The nanobody covered a surface of the YolD-like protein formed by an acidic helix, a neighboring loop, short strands and helical turns. Charged side chains were interspersed there with aromatic and aliphatic ones.

Target sequence: MENQSWGTPKIEGRGMVKWQPFASLPEQFIGISEMINDLNKVPKPIVSEDMWEQIERGLIHSMQTHEEILISYYRDGLIHDMYINVQHIEPMLKTIYCTDAFGLNTEFKFDELINMY

Starting nanobody: QVQLQESGGGLVQAGGSLRLSCKASGITLPILGWTWYRQAPGKERELVALIYGRSIPDTVDSVKGRFTISRDNVQNTVYLEMNNLKPEDTAVYYCNAELTDGVTEYWGQGTQVTVSS

Predicted structure:
Amino acid sequence: MENQSWGTPKIEGRGMVKWQPFASLPEQFIGISEMINDLNKVPKPIVSEDMWEQIERGLIHSMQTHEEILISYYRDGLIHDMYINVQHIEPMLKTIYCTDAFGLNTEFKFDELINMY
Amino acid sequence: QVQLQESGGGLVQAGGSLRLSCKASGITLPILGWTWYRQAPGKERELVALIYGRSIPDTVDSVKGRFTISRDNVQNTVYLEMNNLKPEDTAVYYCNAELTDGVTEYWGQGTQVTVSS
């Protein structure tokens, strides 16, 4: 029942470990949540030269024709898909400026792009 | 193990031309992009030109129209064609290669370009 950390009594692997106040459970939940997030993360996929060439052609095509394209990108350990319209490619900043399906501005670094459909 | 080797520097009269090359060996991932930098005595290193993929080059305004960057993916080589050289182009020129993982980059040792008036 104390505010202070009796803390971390031991992980001694017993079912009813010397009964701990629920106050110490939040720390365990935080650790468990971080472990679950780590389990969902994947390493960055390797982009082949052929795949980058496809991505490059698609970006230029979208910019020239104003057509929507579907891309995959890697961010924060996760792979995402998004429909975008490419507005401008700025090589000096390694950045692609786009609008999403709702017309809102968004941007990607070249190294975040991993696939195009 | 990985090495970038610049070549093609030297002494040239103002108005002249040089072609720099930078060849990568020992590379284990595809190269996403190449960048040329230069550093004049007493000045900070500055970006000169870059190329991503096969068709996304750019150059800084001060060399636009005079310098052209290109790459050969089979040879893992980047080129910088420098035309109409001026004394202010005198610097050590460095190549940089960024791999498709977005974090790994390599630098060459530099090649001297000297433009006499």

All structures and binding outcomes here were predicted computationally, not measured. Residues are numbered sequentially along each chain, without an antibody numbering scheme. Every edit was made in the binder, and each variant was built from and compared with the reference, meaning the best design up to that point.

## Variant 1

Serine 55 to lysine, isoleucine 56 to leucine and aspartate 101 to tryptophan were together predicted to be tolerated, without gain. In CDR2, Lys55 kept a backbone hydrogen bond to target Glu56 but lost the side-chain one, while Leu56 traded target Pro91 for Trp52, Ile60, Ile89 and Phe110. In CDR3, Trp101 packed around target Trp52 and Phe110, giving up a backbone bond to Lys44. Gains and losses may have offset each other, and the starting design remained the reference.

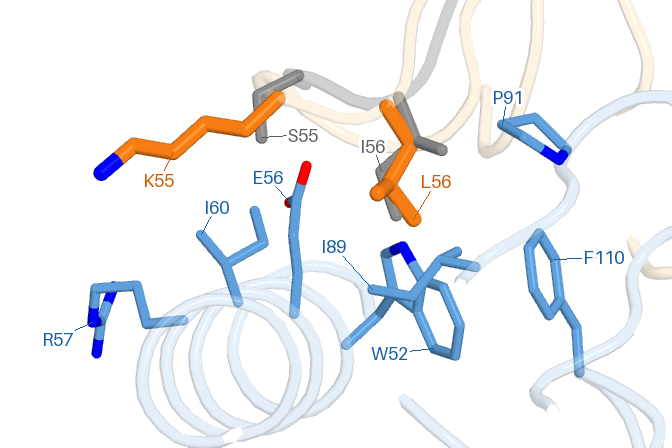
Isoleucine 56 to leucine and serine 55 to lysine near target Trp52, Glu56 and Ile60, with old side chains gray, new ones orange and target residues blue. Throughout, dashed lines are the polar contacts of just the one model drawn; only those that persist from model to model count as bonds in the text.

## Variant 2

Leucine 29 to phenylalanine scored level with the reference and was not kept. Either side chain at this CDR1 position rested against target Ile46, and the larger ring found no additional partner.

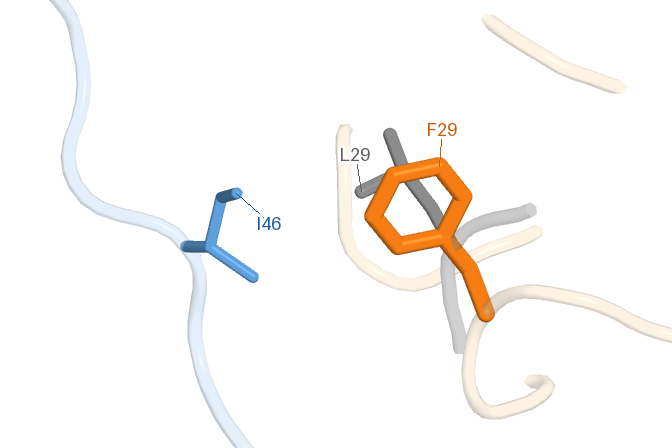
Leucine 29 to phenylalanine beside target Ile46.

## Variant 3

Leucine 32 to arginine, in CDR1, was computed to be neutral and was set aside. Arginine still lay against target Trp52, and exchanged packing on Asp111 for a salt bridge to Glu49. Its long aliphatic stem may have stood in for leucine, but the new charge pair brought no net benefit.

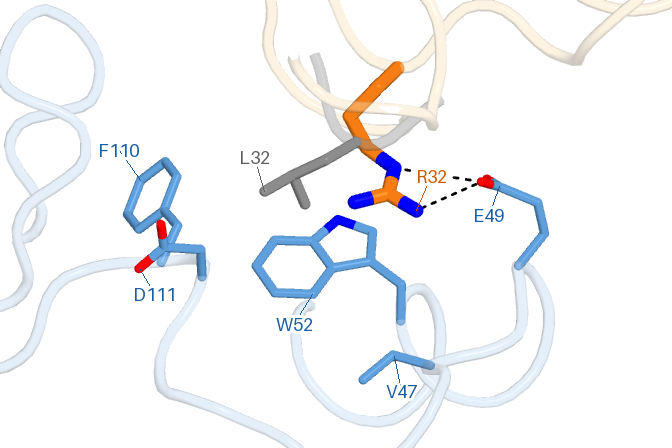
Leucine 32 to arginine near target Glu49, Trp52 and Asp111.

## Variant 4

Threonine 100 to glutamine was predicted to be advantageous. From CDR3, threonine had only grazed the target loop. Gln100 made a backbone hydrogen bond to target Lys44, packed against Ile46 and Val47, and hydrogen-bonded to the Val47 backbone. The longer amide probably reached main-chain groups that threonine could not. This variant became the reference.

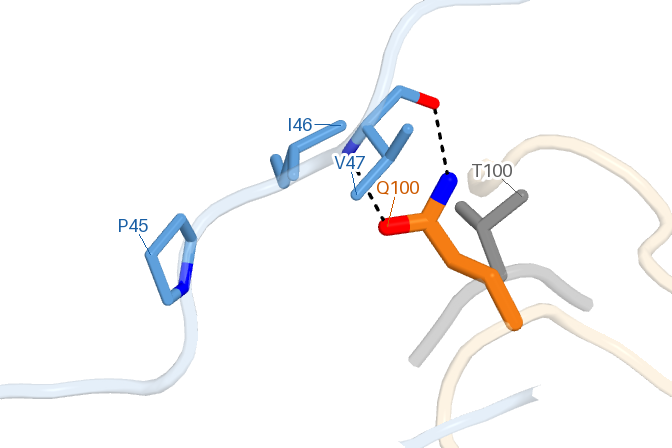
Threonine 100 to glutamine beside target Pro45, Ile46 and Val47.

## Variant 5

Arginine 54 to lysine left predicted binding about the same and was not adopted. This CDR2 residue retained its salt bridge to target Glu53 and backbone bond to Glu56, suggesting that either cation suited the acidic helix.

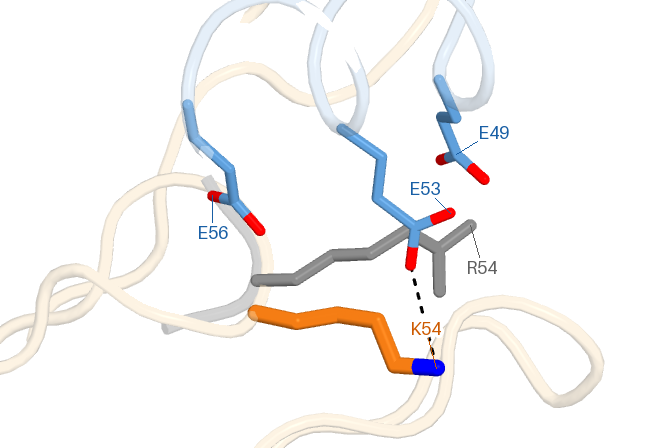
Arginine 54 to lysine near target Glu49, Glu53 and Glu56.

## Variant 6

Leucine 50 to tyrosine, tyrosine 52 to histidine and aspartate 101 to serine together scored far below the reference. In CDR2, Leu50 had covered target Pro91 and Met92, and Tyr52 had engaged target Lys94 and Phe110. Binder Asp101 had made little contact. The variant could not be placed reliably on the target, so no new contacts explained the loss.

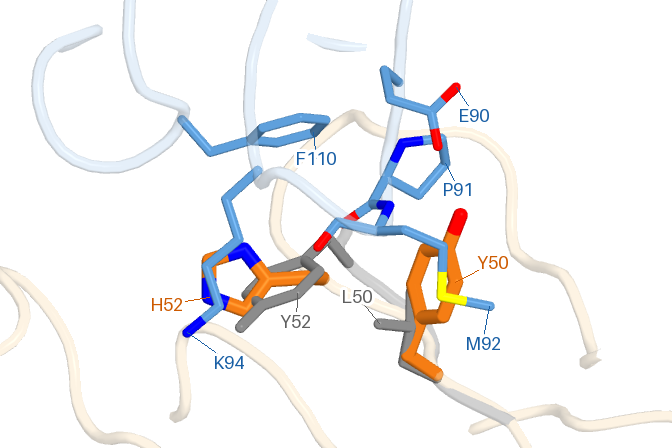
Tyrosine 52 to histidine and leucine 50 to tyrosine, laid onto the reference pose near target Pro91, Met92, Lys94 and Phe110.

## Variant 7

Combining leucine 50 to tyrosine, glutamine 100 to asparagine and aspartate 101 to asparagine was predicted to be severely damaging. Again the binding geometry was uncertain. The shared Tyr50 may have been too bulky beside target Pro91 and Met92, but it was never tested alone, and the shorter Asn100 could also have lost its reach to target Val47.

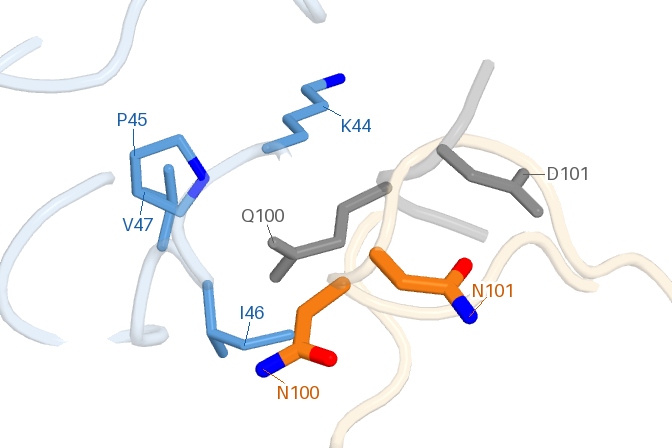
Glutamine 100 to asparagine and aspartate 101 to asparagine near target Lys44, Ile46 and Val47.

## Variant 8

With glutamine 100 to tyrosine, the nanobody was predicted to bind more weakly. The ring settled against target Glu49 and Trp52, abandoning the hydrogen bonds to Lys44 and Val47. Aromatic packing apparently could not replace that attachment to the loop, and Gln100 was retained.

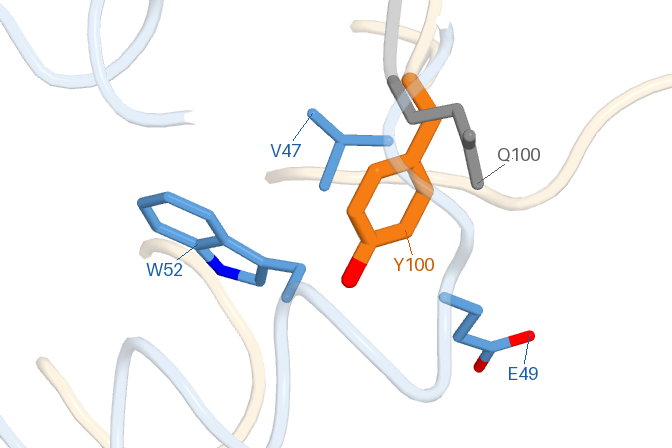
Glutamine 100 to tyrosine near target Val47, Glu49 and Trp52, with the old binder laid onto the new pose.

## Variant 9

Proline 57 to arginine scored above the reference and was carried forward. Both CDR2 residues merely brushed target Pro91, so direct contacts did not explain the gain. Elsewhere, binder Pro30 met target Ser48, and binder Ile31 and Asn73 gained hydrogen bonds to target Glu49 and Glu53, respectively, although other bonds were lost. A small shift in the nanobody's seating may have been responsible.

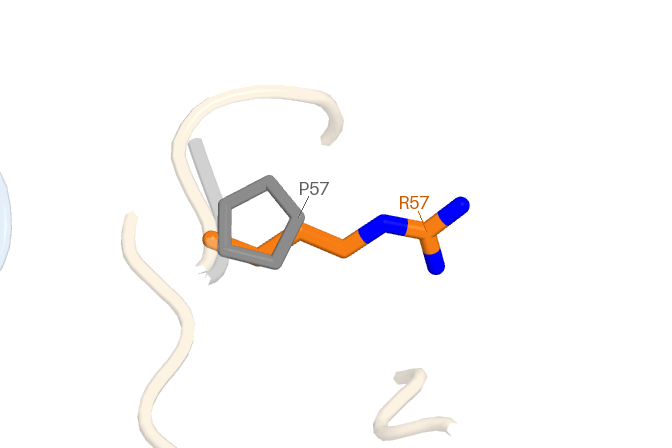
Proline 57 to arginine, with no target residue near enough to be drawn.

## Variant 10

Proline 30 to asparagine, serine 55 to asparagine and aspartate 101 to alanine were jointly computed to be strongly unfavorable. Each gained a hydrogen bond: Asn30 to target Glu49, Asn55 to target Glu56, and the Ala101 backbone to target Lys44. However, CDR1 residues Leu29, Ile31 and Leu32 lost contacts with target Ile46, Glu49 and Asp111. Removing the proline may have loosened that loop, though no edit was isolated.

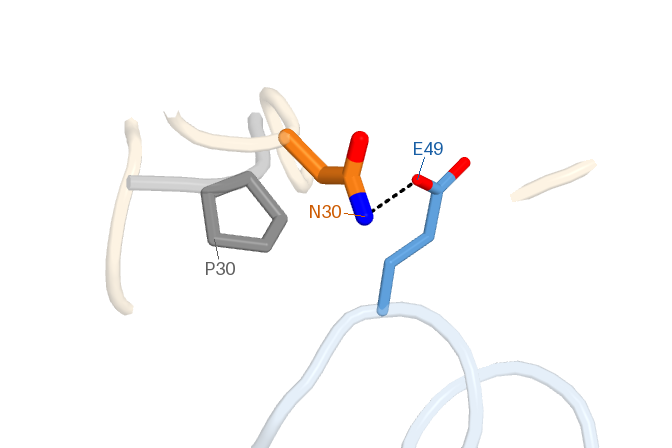
Proline 30 to asparagine beside target Glu49, with the old binder laid onto the new pose.

## Variant 11

Arginine 54 to lysine, now alongside binder Arg57, was predicted to be tolerated, leaving the reference unchanged. Lysine kept the backbone bond to target Glu56 and leaned on Glu53 without a salt bridge, so that exact pairing seemed dispensable.

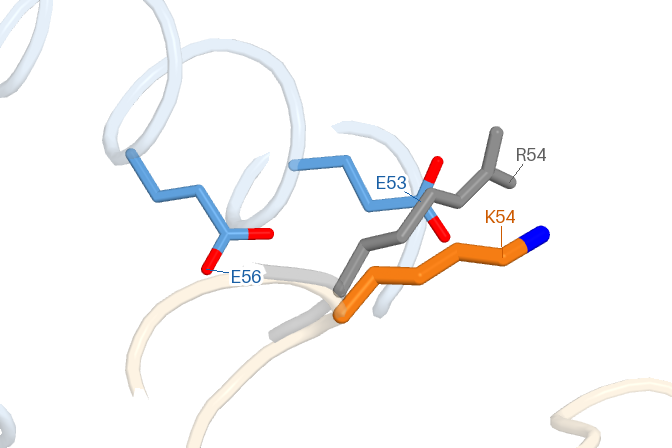
Arginine 54 to lysine beside target Glu53 and Glu56.

## Variant 12

Arginine 57 to glycine scored below the reference. Contact with target Pro91 stayed marginal, but the CDR1 contacts with target Ser48 and Glu49 that had accompanied arginine disappeared. This was consistent with an indirect effect of position 57.

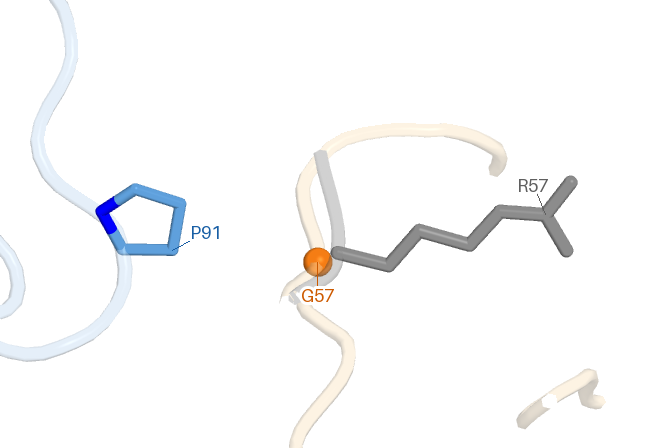
Arginine 57 to glycine near target Pro91.

## Variant 13

With arginine 54 to lysine, isoleucine 56 to phenylalanine and arginine 57 to proline, the nanobody was predicted to bind far more tightly. Phe56 kept isoleucine's packing against target Glu56, Ile89, Pro91 and Phe110, and extended to Leu59 and Ile60. Lys54 preserved the salt bridge to target Glu53, and Pro57 stayed peripheral.

Variant 5, which had brought no gain, differed from this one only at position 56, pointing to phenylalanine as the cause. Its ring probably filled the hydrophobic pocket more completely. All three edits entered the new reference.

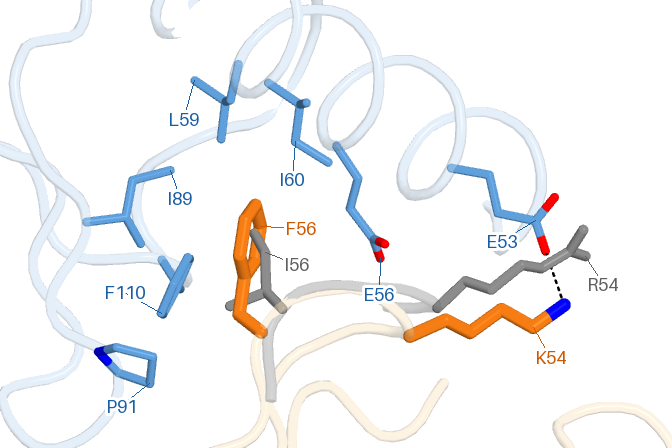
Isoleucine 56 to phenylalanine and arginine 54 to lysine among target Glu53, Leu59, Ile60, Ile89 and Phe110.

## Variant 14

Lysine 54 to glycine was computed to be unfavorable. The backbone bond to target Glu56 survived, but the salt bridge to Glu53 did not. Taken with variant 11, this suggested that a long cationic side chain near Glu53 helped, whether or not it formed a direct bridge.

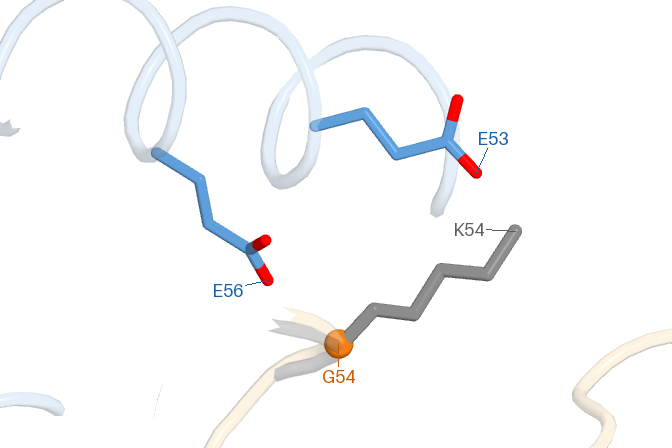
Lysine 54 to glycine beside target Glu53 and Glu56.

## Variant 15

Leucine 32 to tryptophan scored far below the reference. Both residues touched target Trp52, Phe110 and Asp111, so the contacts did not account for the drop. Since flexible arginine had been tolerated earlier, the rigid, bulky indole may have fitted poorly.

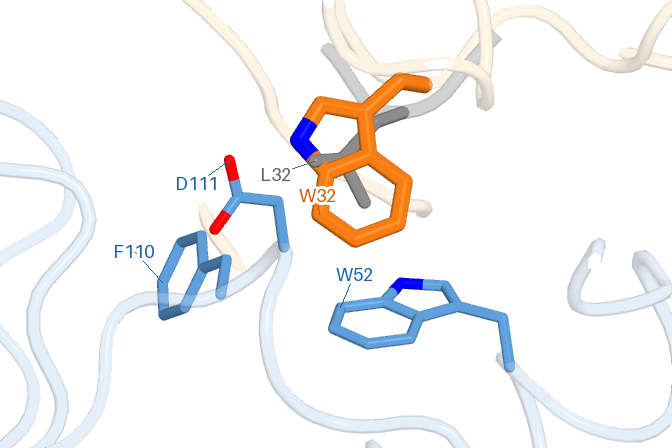
Leucine 32 to tryptophan against target Trp52, Phe110 and Asp111.

## Variant 16

Leucine 50 to glutamine was predicted to be damaging. Glutamine gave up most of leucine's contact with target Pro91 and Met92, and binder Phe56 also parted from Pro91. A polar amide was probably a poor match for this nonpolar patch.

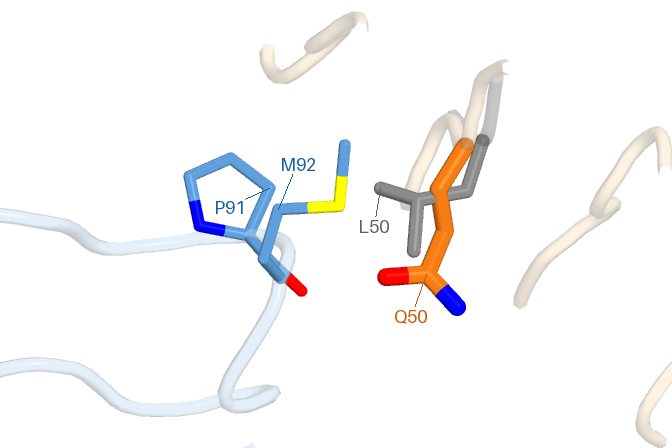
Leucine 50 to glutamine near target Pro91 and Met92.

## Variant 17

Lysine 54 to proline, aspartate 58 to glutamate and glutamine 100 to threonine gave a nanobody predicted to bind far more weakly. Pro54, lacking both a charge and a backbone NH, lost the bonds to target Glu53 and Glu56. In CDR2, Glu58 stayed near the like-charged target Glu90 and slipped off Pro91, while Thr100 kept only the backbone bond to target Lys44. Any of these losses could have contributed.

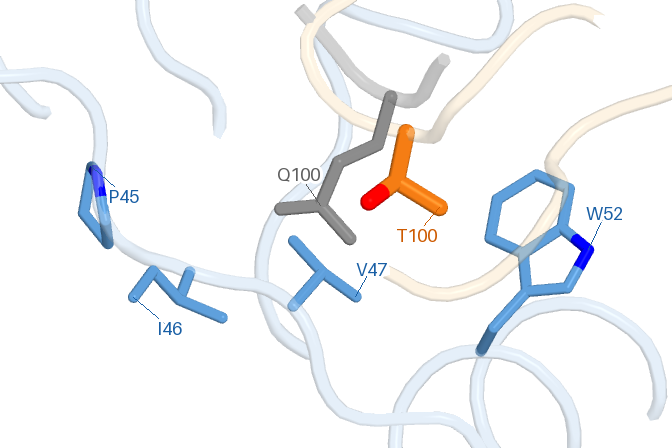
Glutamine 100 to threonine near target Ile46, Val47 and Trp52.

## Final design

Variant 13 was the best overall and scored far above the start. It carried arginine 54 to lysine, isoleucine 56 to phenylalanine and threonine 100 to glutamine, with position 57 returned to proline.

Final nanobody: QVQLQESGGGLVQAGGSLRLSCKASGITLPILGWTWYRQAPGKERELVALIYGKSFPDTVDSVKGRFTISRDNVQNTVYLEMNNLKPEDTAVYYCNAELQDGVTEYWGQGTQVTVSS

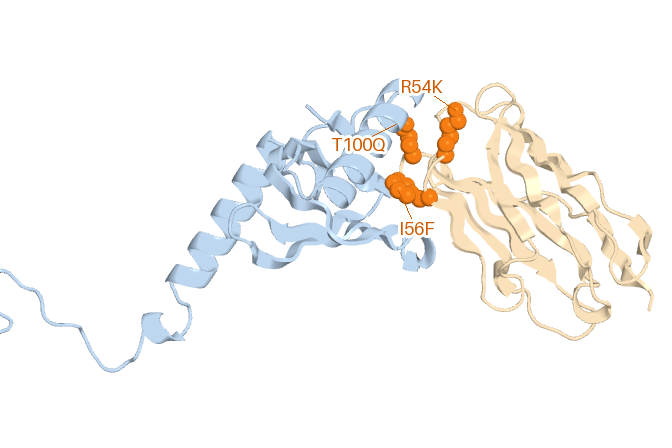
The final complex, with the target pale blue, the binder pale orange and side chains differing from the start as orange spheres.

The predictions favored phenylalanine at binder position 56, in the pocket lined by target Leu59, Ile60, Ile89, Pro91 and Phe110, and glutamine at 100, hydrogen-bonded to the target's Lys44–Val47 loop. In support, they favored leucine at 50 over target Pro91 and Met92, lysine or arginine at 54 facing target Glu53, and leucine at 32 against target Trp52, where arginine was also tolerated. They argued against tryptophan at 32, glutamine at 50, glycine at 54 or 57, and tyrosine at 100. Tyrosine at 50, proline at 54 and removal of binder Pro30 were also suspect, although these were tested only in combination with other edits.